# Mutational analysis of a minibinder against a Georgenia anti-sigma factor

The binder covers a mostly helical surface of the anti-sigma regulatory factor (Ser/Thr protein kinase) from Georgenia, where aliphatic side chains lie among polar and charged ones. The 64-residue minibinder meets it with two helices.

Target sequence: MNQPLPAESYPPQDYEVVAHWLLDRSEHLSTFRADLTQALRERGAAYSDGLSGVADRMVLVASELATNAIVHALPPTKVRLLVGDEEFVLDVIDHAPELPPAISEDRALGEGGAGLKIAQRVALDVAWYSEGGAKHVWARFPRR

Starting binder: SEKELIEELRPYNKFLENEEKIYDEKLKKAGGSKAERVDKIRQLIRFRMAVLYIIIEHYEKSQQ

This is the structural model for those sequences.
Amino acid sequence: MNQPLPAESYPPQDYEVVAHWLLDRSEHLSTFRADLTQALRERGAAYSDGLSGVADRMVLVASELATNAIVHALPPTKVRLLVGDEEFVLDVIDHAPELPPAISEDRALGEGGAGLKIAQRVALDVAWYSEGGAKHVWARFPRR
Amino acid sequence: SEKELIEELRPYNKFLENEEKIYDEKLKKAGGSKAERVDKIRQLIRFRMAVLYIIIEHYEKSQQ
Repeated sequence: MNQPLPAESYPPQDYEVVAHWLLDRSEHLSTFRADLTQALRERGAAYSDGLSGVADRMVLVASELATNAIVHALPPTKVRLLVGDEEFVLDVIDHAPELPPAISEDRALGEGGAGLKIAQRVALDVAWYSEGGAKHVWARFPRR
Repeated sequence: SEKELIEELRPYNKFLENEEKIYDEKLKKAGGSKAERVDKIRQLIRFRMAVLYIIIEHYEKSQQ
């Protein structure tokens, strides 16, 4: 059984968009992990490989949310990195604003809906909103 | 806990291996713009598997 995320929520308006990627081309995907990791390190992310570090958490969440957008929504699919004083935000954008994201409550991670479930396990929070014909599914992470 | 999540990620990676095979078959049947979309999803499955491998390998090294 899938459960939609709560009502729409926006990231703080004063967070700065510092990078973006179009995940509709294979060459962008092949450099995405390195690009995101570098952008995070340049902005004060603590260095650590694996789940103890924020970079690999964010790469995992971005790949799960982007796959969900490509499978279930309309192109183009874009990922943005937003930076605030204490947080990073990954913002995954698609063009199906009528289809709120859903989470499978009764399924293991190896089943449908697993991407949002993983995001909720790894991020501080996962939320969504729609604006201007686009849907944003975003997750926030500690910067420090 | 990190250990608990890692133990959930292992079978998830196995699930992705099966999904990759399913999308390989879908790609053989797809044409035109559907083939591009199917191939993109397949590439994202492979990317997720690679990310999971890095995460799991790092965790296992930290336990030595």

All structures and outcomes here are model predictions, untested by experiment. Each design mutates the incumbent, the best binder so far.

## Design 1: leucine 9 to serine, tyrosine 12 to alanine

In the first helix, Leu9 grazes target Leu51, while Tyr12 hydrogen-bonds to target Glu64 and lies against Leu109, Ala114 and Ile118. The mutations are predicted to destabilize the complex severely. No reliable pose emerges, plausibly because alanine replaces neither the ring nor its hydroxyl.

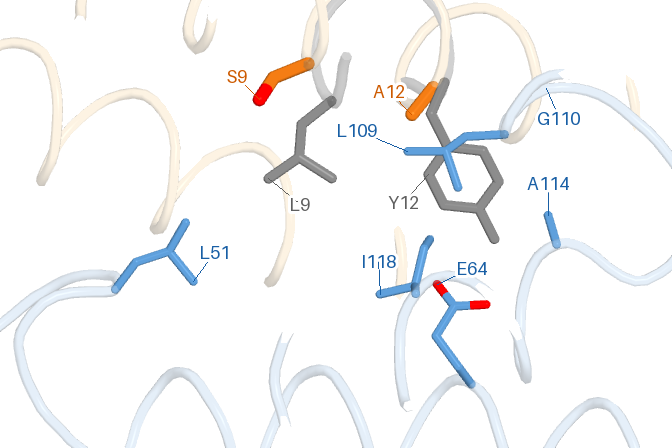
Tyrosine 12 to alanine and leucine 9 to serine on the incumbent's pose (old side chains gray, new orange), with target residues including Leu51, Glu64 and Ile118 in blue. Each close-up shows one of several predicted models, with close polar atoms joined by dashes; the text follows the consensus of the predictions, so the two can differ.

## Design 2: leucine 5 to glutamine, leucine 9 to tryptophan

Leu5 rests against target Leu51 and Arg121, one turn from binder Leu9. Predicted affinity falls sharply, and the binder cannot be placed confidently. Added polarity at position 5 or crowding at 9 could be responsible.

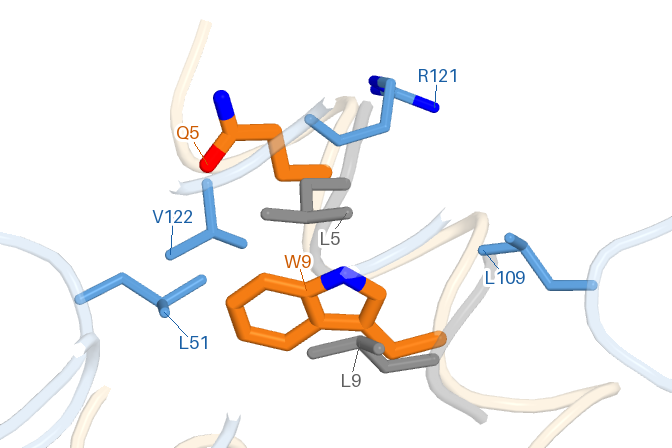
Leucine 5 to glutamine and leucine 9 to tryptophan, overlaid on the incumbent's pose near target Leu51 and Arg121.

## Design 3: glutamine 43 to asparagine, leucine 52 to isoleucine

In the second helix, Gln43 brushes target Ser26 and Leu29, and Leu52 contacts target Leu60. The modelled interface improves, and this design becomes the incumbent. Both replacements keep those partners, so local contacts do not explain the gain. Elsewhere, the first helix loses packing against target Leu51, and binder Glu2 forms a salt bridge with target Arg57.

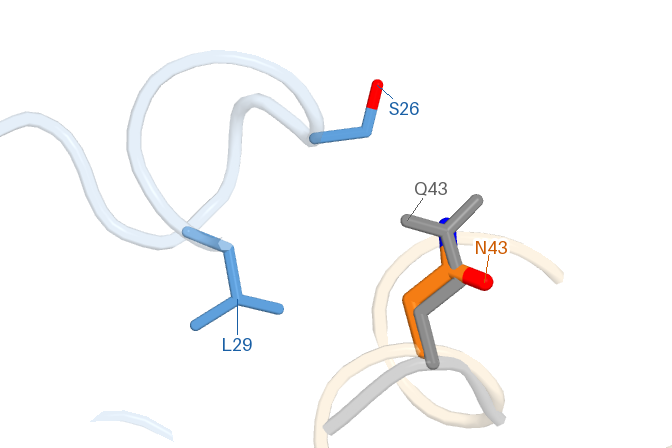
Glutamine 43 to asparagine, beside target Ser26 and Leu29.

## Design 4: serine 1 to arginine, arginine 48 to valine, isoleucine 54 to valine

Ser1 has no persistent contact, and Ile54 touches target Arg33. Midway along the second helix, Arg48 lies against target Ser63, salt-bridges Glu64 and hydrogen-bonds to Thr67. Predicted affinity is much lower. Arg1 stays unengaged, Val54 only skims the target, and Val48 retains just target Ser63. Losing the polar contacts of Arg48 is a likely cause.

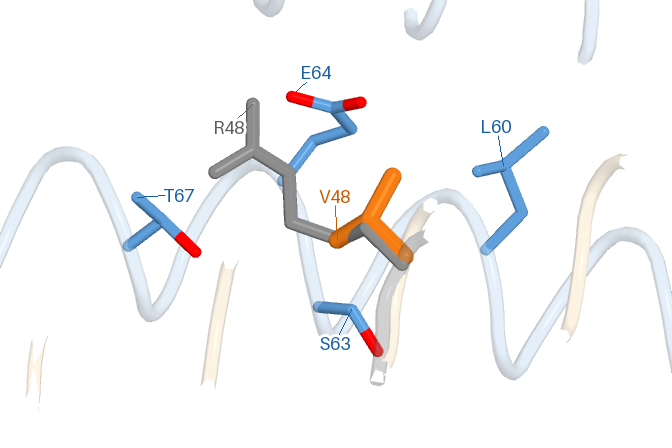
Arginine 48 to valine, with target Ser63, Glu64 and Thr67.

## Design 5: tyrosine 12 to histidine, phenylalanine 47 to glutamine, isoleucine 55 to threonine

Tyr12 bonds to target Glu64; Phe47 covers target Leu29, Phe32, Val59 and Ser63; Ile55 meets target Asp56 and Leu60. The modelled interface deteriorates. In a shifted pose, His12 loses the hydrogen bond, Gln47 bonds to the target's Ser26 backbone, and Thr55 touches target Leu51. Their individual contributions cannot be separated.

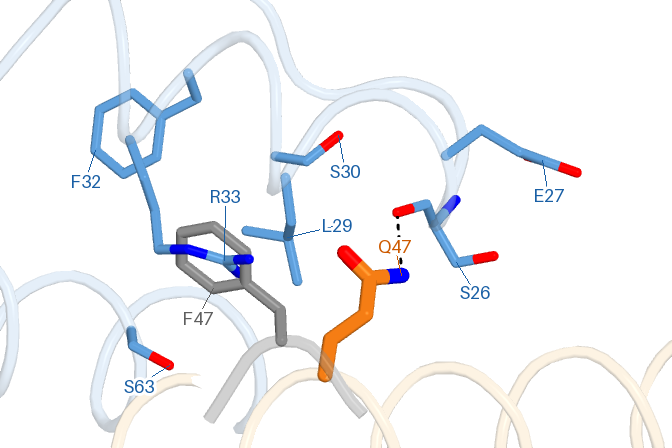
Phenylalanine 47 to glutamine, near target Ser26, Leu29 and Phe32.

## Design 6: glutamate 19 to phenylalanine, leucine 44 to glutamate

Glu19, in the first helix, lacks a regular partner, whereas Leu44, in the second, nestles among target Leu29, Thr67 and Ile70. The pair is predicted to be highly damaging. No dependable pose remains, probably because burying a carboxylate in this largely nonpolar patch is costly.

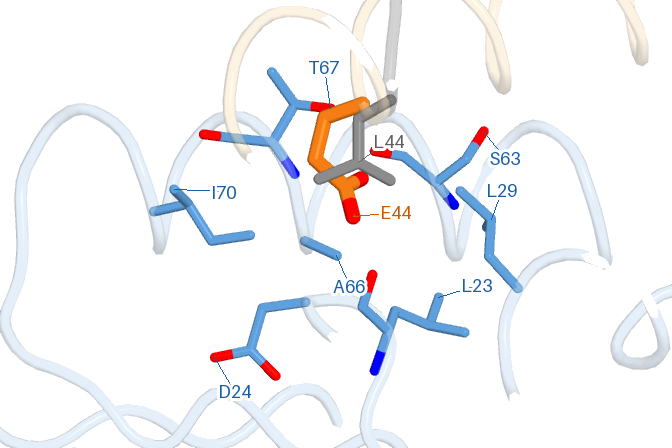
Leucine 44 to glutamate, superimposed on the incumbent's pose with target Leu29, Thr67 and Ile70.

## Design 7: tyrosine 12 to methionine, arginine 48 to tyrosine

Tyr12 and Arg48 converge on target Glu64 from different helices. Predicted affinity falls steeply, leaving the pose uncertain. Methionine has no hydroxyl and tyrosine no positive charge, so the target carboxylate may be left poorly partnered.

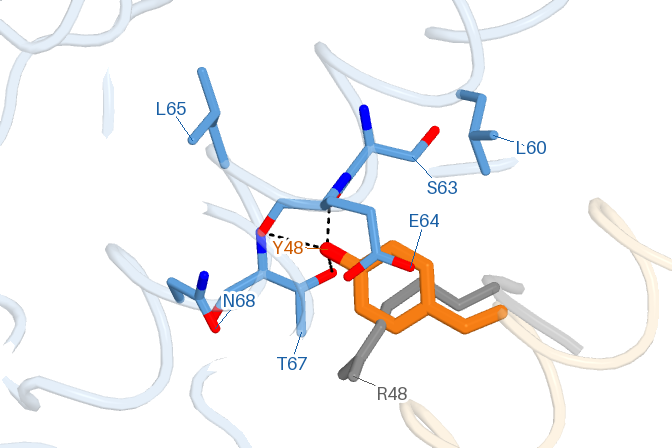
Arginine 48 to tyrosine, with target Glu64, Thr67 and Asn68.

## Design 8: glutamate 4 to glutamine, glutamate 8 to threonine, arginine 48 to valine

Target Arg121 lightly touches binder Glu4 and pairs with Glu8, while binder Arg48 pairs with target Glu64. The mutations are predicted to destabilize the complex greatly. Placement becomes unreliable, perhaps because both helices lose a salt bridge.

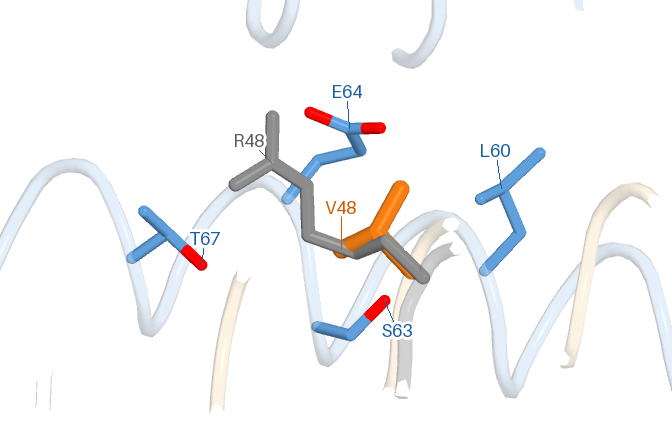
Arginine 48 to valine, laid onto the incumbent's pose beside target Glu64 and Thr67.

## Design 9: phenylalanine 15 to proline, isoleucine 52 to alanine

Phe15 leans on Leu109 in a target loop, and Ile52 on target Leu60. The modelled interface deteriorates drastically, with no well-defined pose. Proline may disrupt the first helix, and alanine may be too short to reach target Leu60.

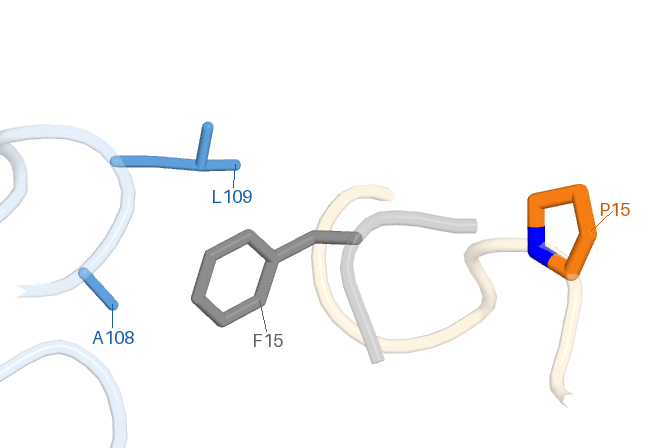
Phenylalanine 15 to proline, placed on the incumbent's pose near target Ala108 and Leu109.

## Design 10: arginine 48 to threonine, valine 51 to isoleucine

Arg48 engages target Ser63, Glu64 and Thr67; one turn along, Val51 contacts target Val59 and Leu60. Predicted affinity is far lower, and the pose is unresolved. Given the earlier replacements at position 48, losing the long cationic side chain is the likelier cause.

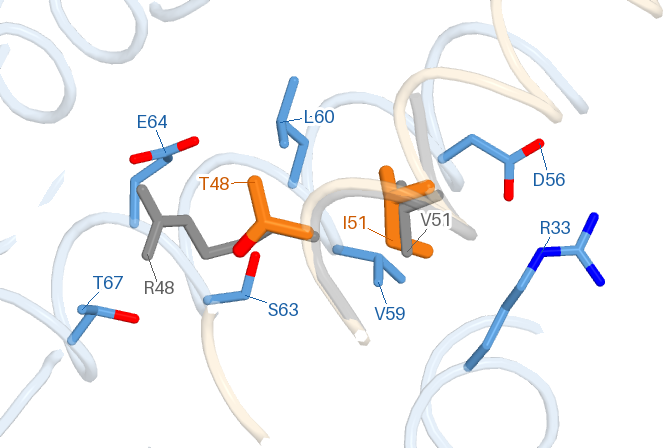
Arginine 48 to threonine and valine 51 to isoleucine, overlaid on the incumbent's pose with target Val59, Leu60 and Glu64.

## Design 11: glutamate 4 to proline, phenylalanine 15 to leucine

Glu4 grazes target Arg121, and Phe15 contacts target Leu109. The mutations are predicted to be tolerated, with essentially no change, and the incumbent stays. Pro4 keeps the marginal contact, Leu15 has no lasting partner, and binder Tyr12 gains target Ala114. The ring at 15 appears dispensable, and proline is generally easier to accommodate near a helix's start.

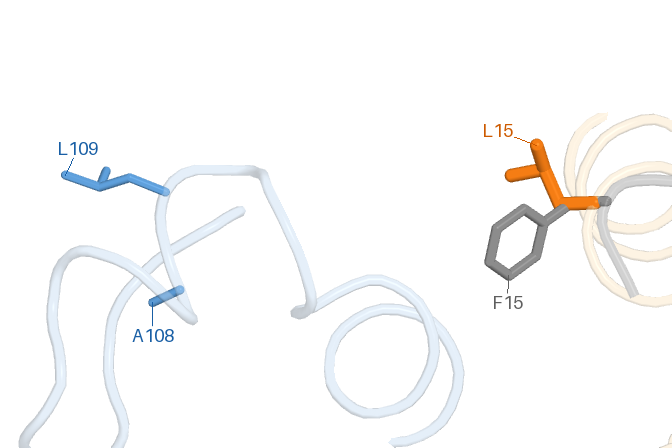
Phenylalanine 15 to leucine, beside target Ala108 and Leu109.

## Design 12: leucine 5 to tyrosine, glutamate 19 to tyrosine, phenylalanine 47 to serine

Leu5 touches target Val122, Glu19 is unengaged, and Phe47 covers the patch around target Leu29 and Val59. The combination is predicted to be severely damaging. No trustworthy pose is available to distinguish crowding by Tyr5 from effects of the other mutations.

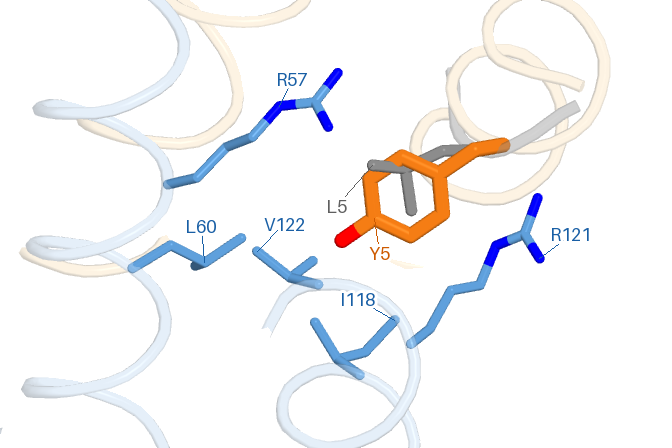
Leucine 5 to tyrosine, superimposed on the incumbent's pose near target Arg121 and Val122.

## Design 13: leucine 5 to isoleucine, phenylalanine 47 to glycine, isoleucine 54 to lysine

Leu5 meets target Val122, Phe47 spans target Leu29 and Val59, and Ile54 contacts target Arg33. Predicted affinity rises, and all three mutations are carried forward. The pose shifts: Ile5 adds target Leu51, Gly47 only brushes target Arg33, and Lys54 has no consistent partner. Binder Leu9 and Tyr12 gain target Leu60 and Ala114, respectively. Removing the ring may let the first helix settle better, although no mutation is tested alone.

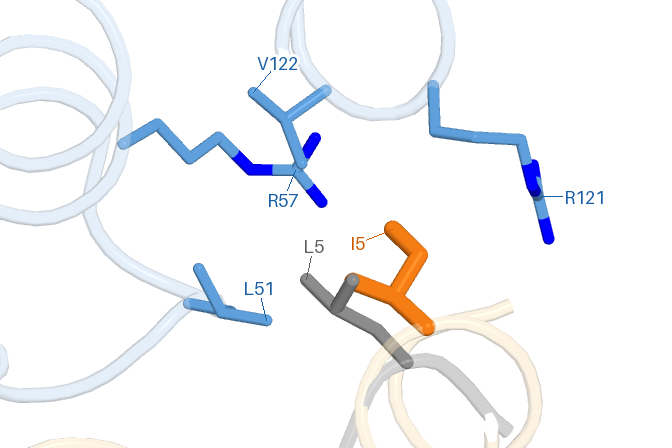
Leucine 5 to isoleucine, with target Leu51 and Val122.

## Design 14: arginine 42 to tyrosine, valine 51 to isoleucine

In the second helix, Arg42 makes no sustained target contact, while Val51 touches target Arg33 and Leu60. The pair is predicted to stabilize the complex, giving a new incumbent. Tyr42 remains unengaged, and Ile51 contacts target Asp56, Val59 and Leu60, perhaps filling the space better. Binder Glu36 and Asp39 gain hydrogen bonds to target Ser26. Ile51 also appears in design 10, further implicating the loss of Arg48 there.

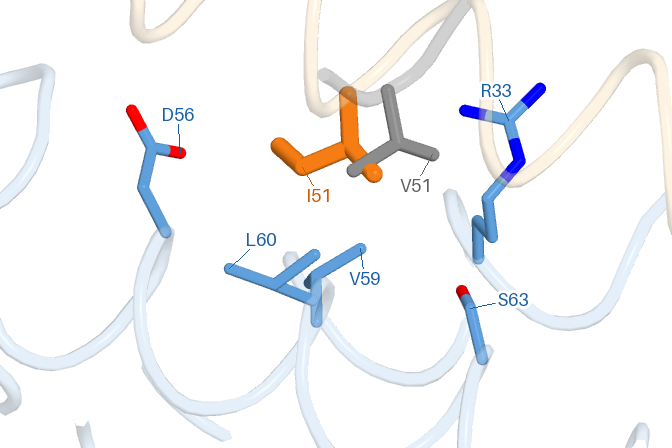
Valine 51 to isoleucine, with target Asp56, Val59 and Leu60.

## Design 15: leucine 44 to valine, isoleucine 55 to alanine

Leu44 contacts target Leu29, Ala66, Thr67 and Ile70, and Ile55 bridges target Leu51 and Leu60. Predicted affinity falls substantially. Val44 loses target Ala66 and Ile70, and Ala55 loses target Leu60, suggesting that nonpolar side chains here also need sufficient reach.

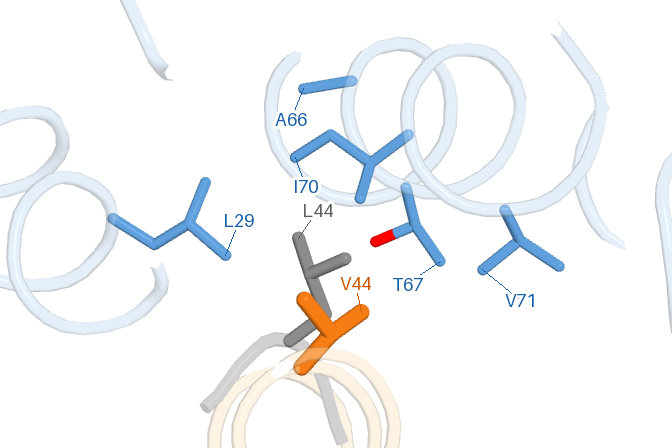
Leucine 44 to valine, among target Leu29, Ala66, Thr67 and Ile70.

## Design 16: glutamate 8 to alanine, proline 11 to glycine, leucine 44 to arginine

Glu8 pairs with target Arg121, Pro11 skims target Leu109, and Leu44 sits between target Leu29 and Ile70. The modelled interface deteriorates. Ala8 loses the salt bridge, Gly11 has no steady partner, and, in a shifted pose, Arg44 bonds to the backbone of target Arg25 and Glu27. These bonds may not repay the lost packing and ion pair.

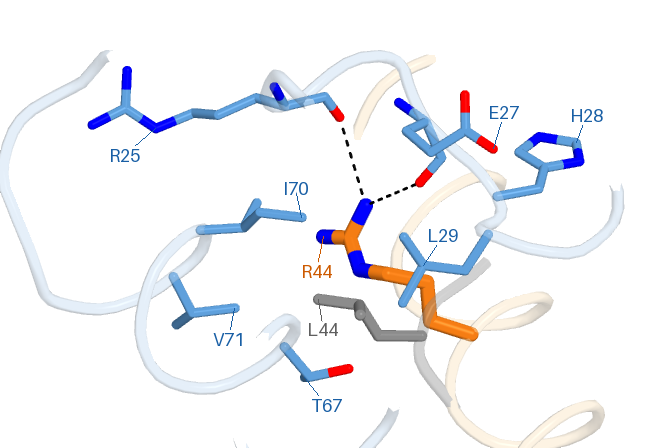
Leucine 44 to arginine, near target Arg25, Glu27 and Leu29.

## Design 17: valine 38 to alanine, methionine 49 to isoleucine

Neither second-helix residue contacts the target consistently. Predicted affinity is lower. The replacements are equally unengaged; binder Glu36 loses its bond to target Ser26, while binder Arg48 regains a salt bridge with target Glu64. These contacts offer no clear explanation.

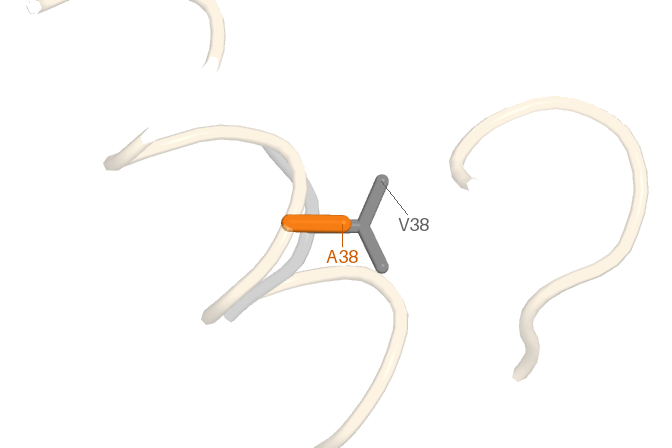
Valine 38 to alanine, with no target residue near enough to draw.

## What the predictions favor

Design 14 is the best overall, with predicted affinity far higher than the starting binder's. It carries Ile5, Tyr42, Asn43, Gly47, Ile51, Ile52 and Lys54.

Final binder: SEKEIIEELRPYNKFLENEEKIYDEKLKKAGGSKAERVDKIYNLIRGRMAIIYKIIEHYEKSQQ

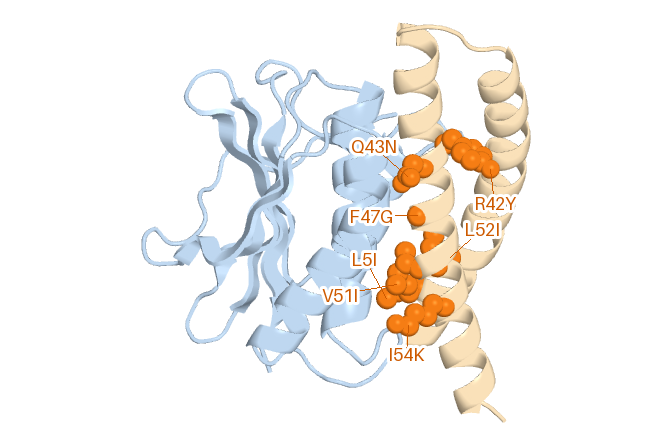
The final complex, with the target pale blue, the binder pale orange and mutated side chains as orange spheres.

The predictions favor a second helix with substantial aliphatic side chains: leucine at 44 between target Leu29 and Ile70, and isoleucines at 51, 52 and 55 around target Leu60. Position 47 needs no ring in this setting. Arginine is favored at 48, where it lies along target Ser63 and Glu64 and hydrogen-bonds to Thr67, even without a salt bridge in the final model. At the edges, binder Asp39 and Asn43 bond to target Ser26 and Ser30, respectively, and binder Lys54 pairs with target Asp49 and Asp56.

On the first helix, the models favor an aliphatic residue at 5, glutamate at 8 facing target Arg121, and tyrosine at 12 bonding to target Glu64. Because the mutations come in groups, these preferences are inferences. They argue against replacing binder Arg48 or Tyr12, charging position 44, shortening the aliphatic residues at 44, 52 and 55, or placing proline at 15.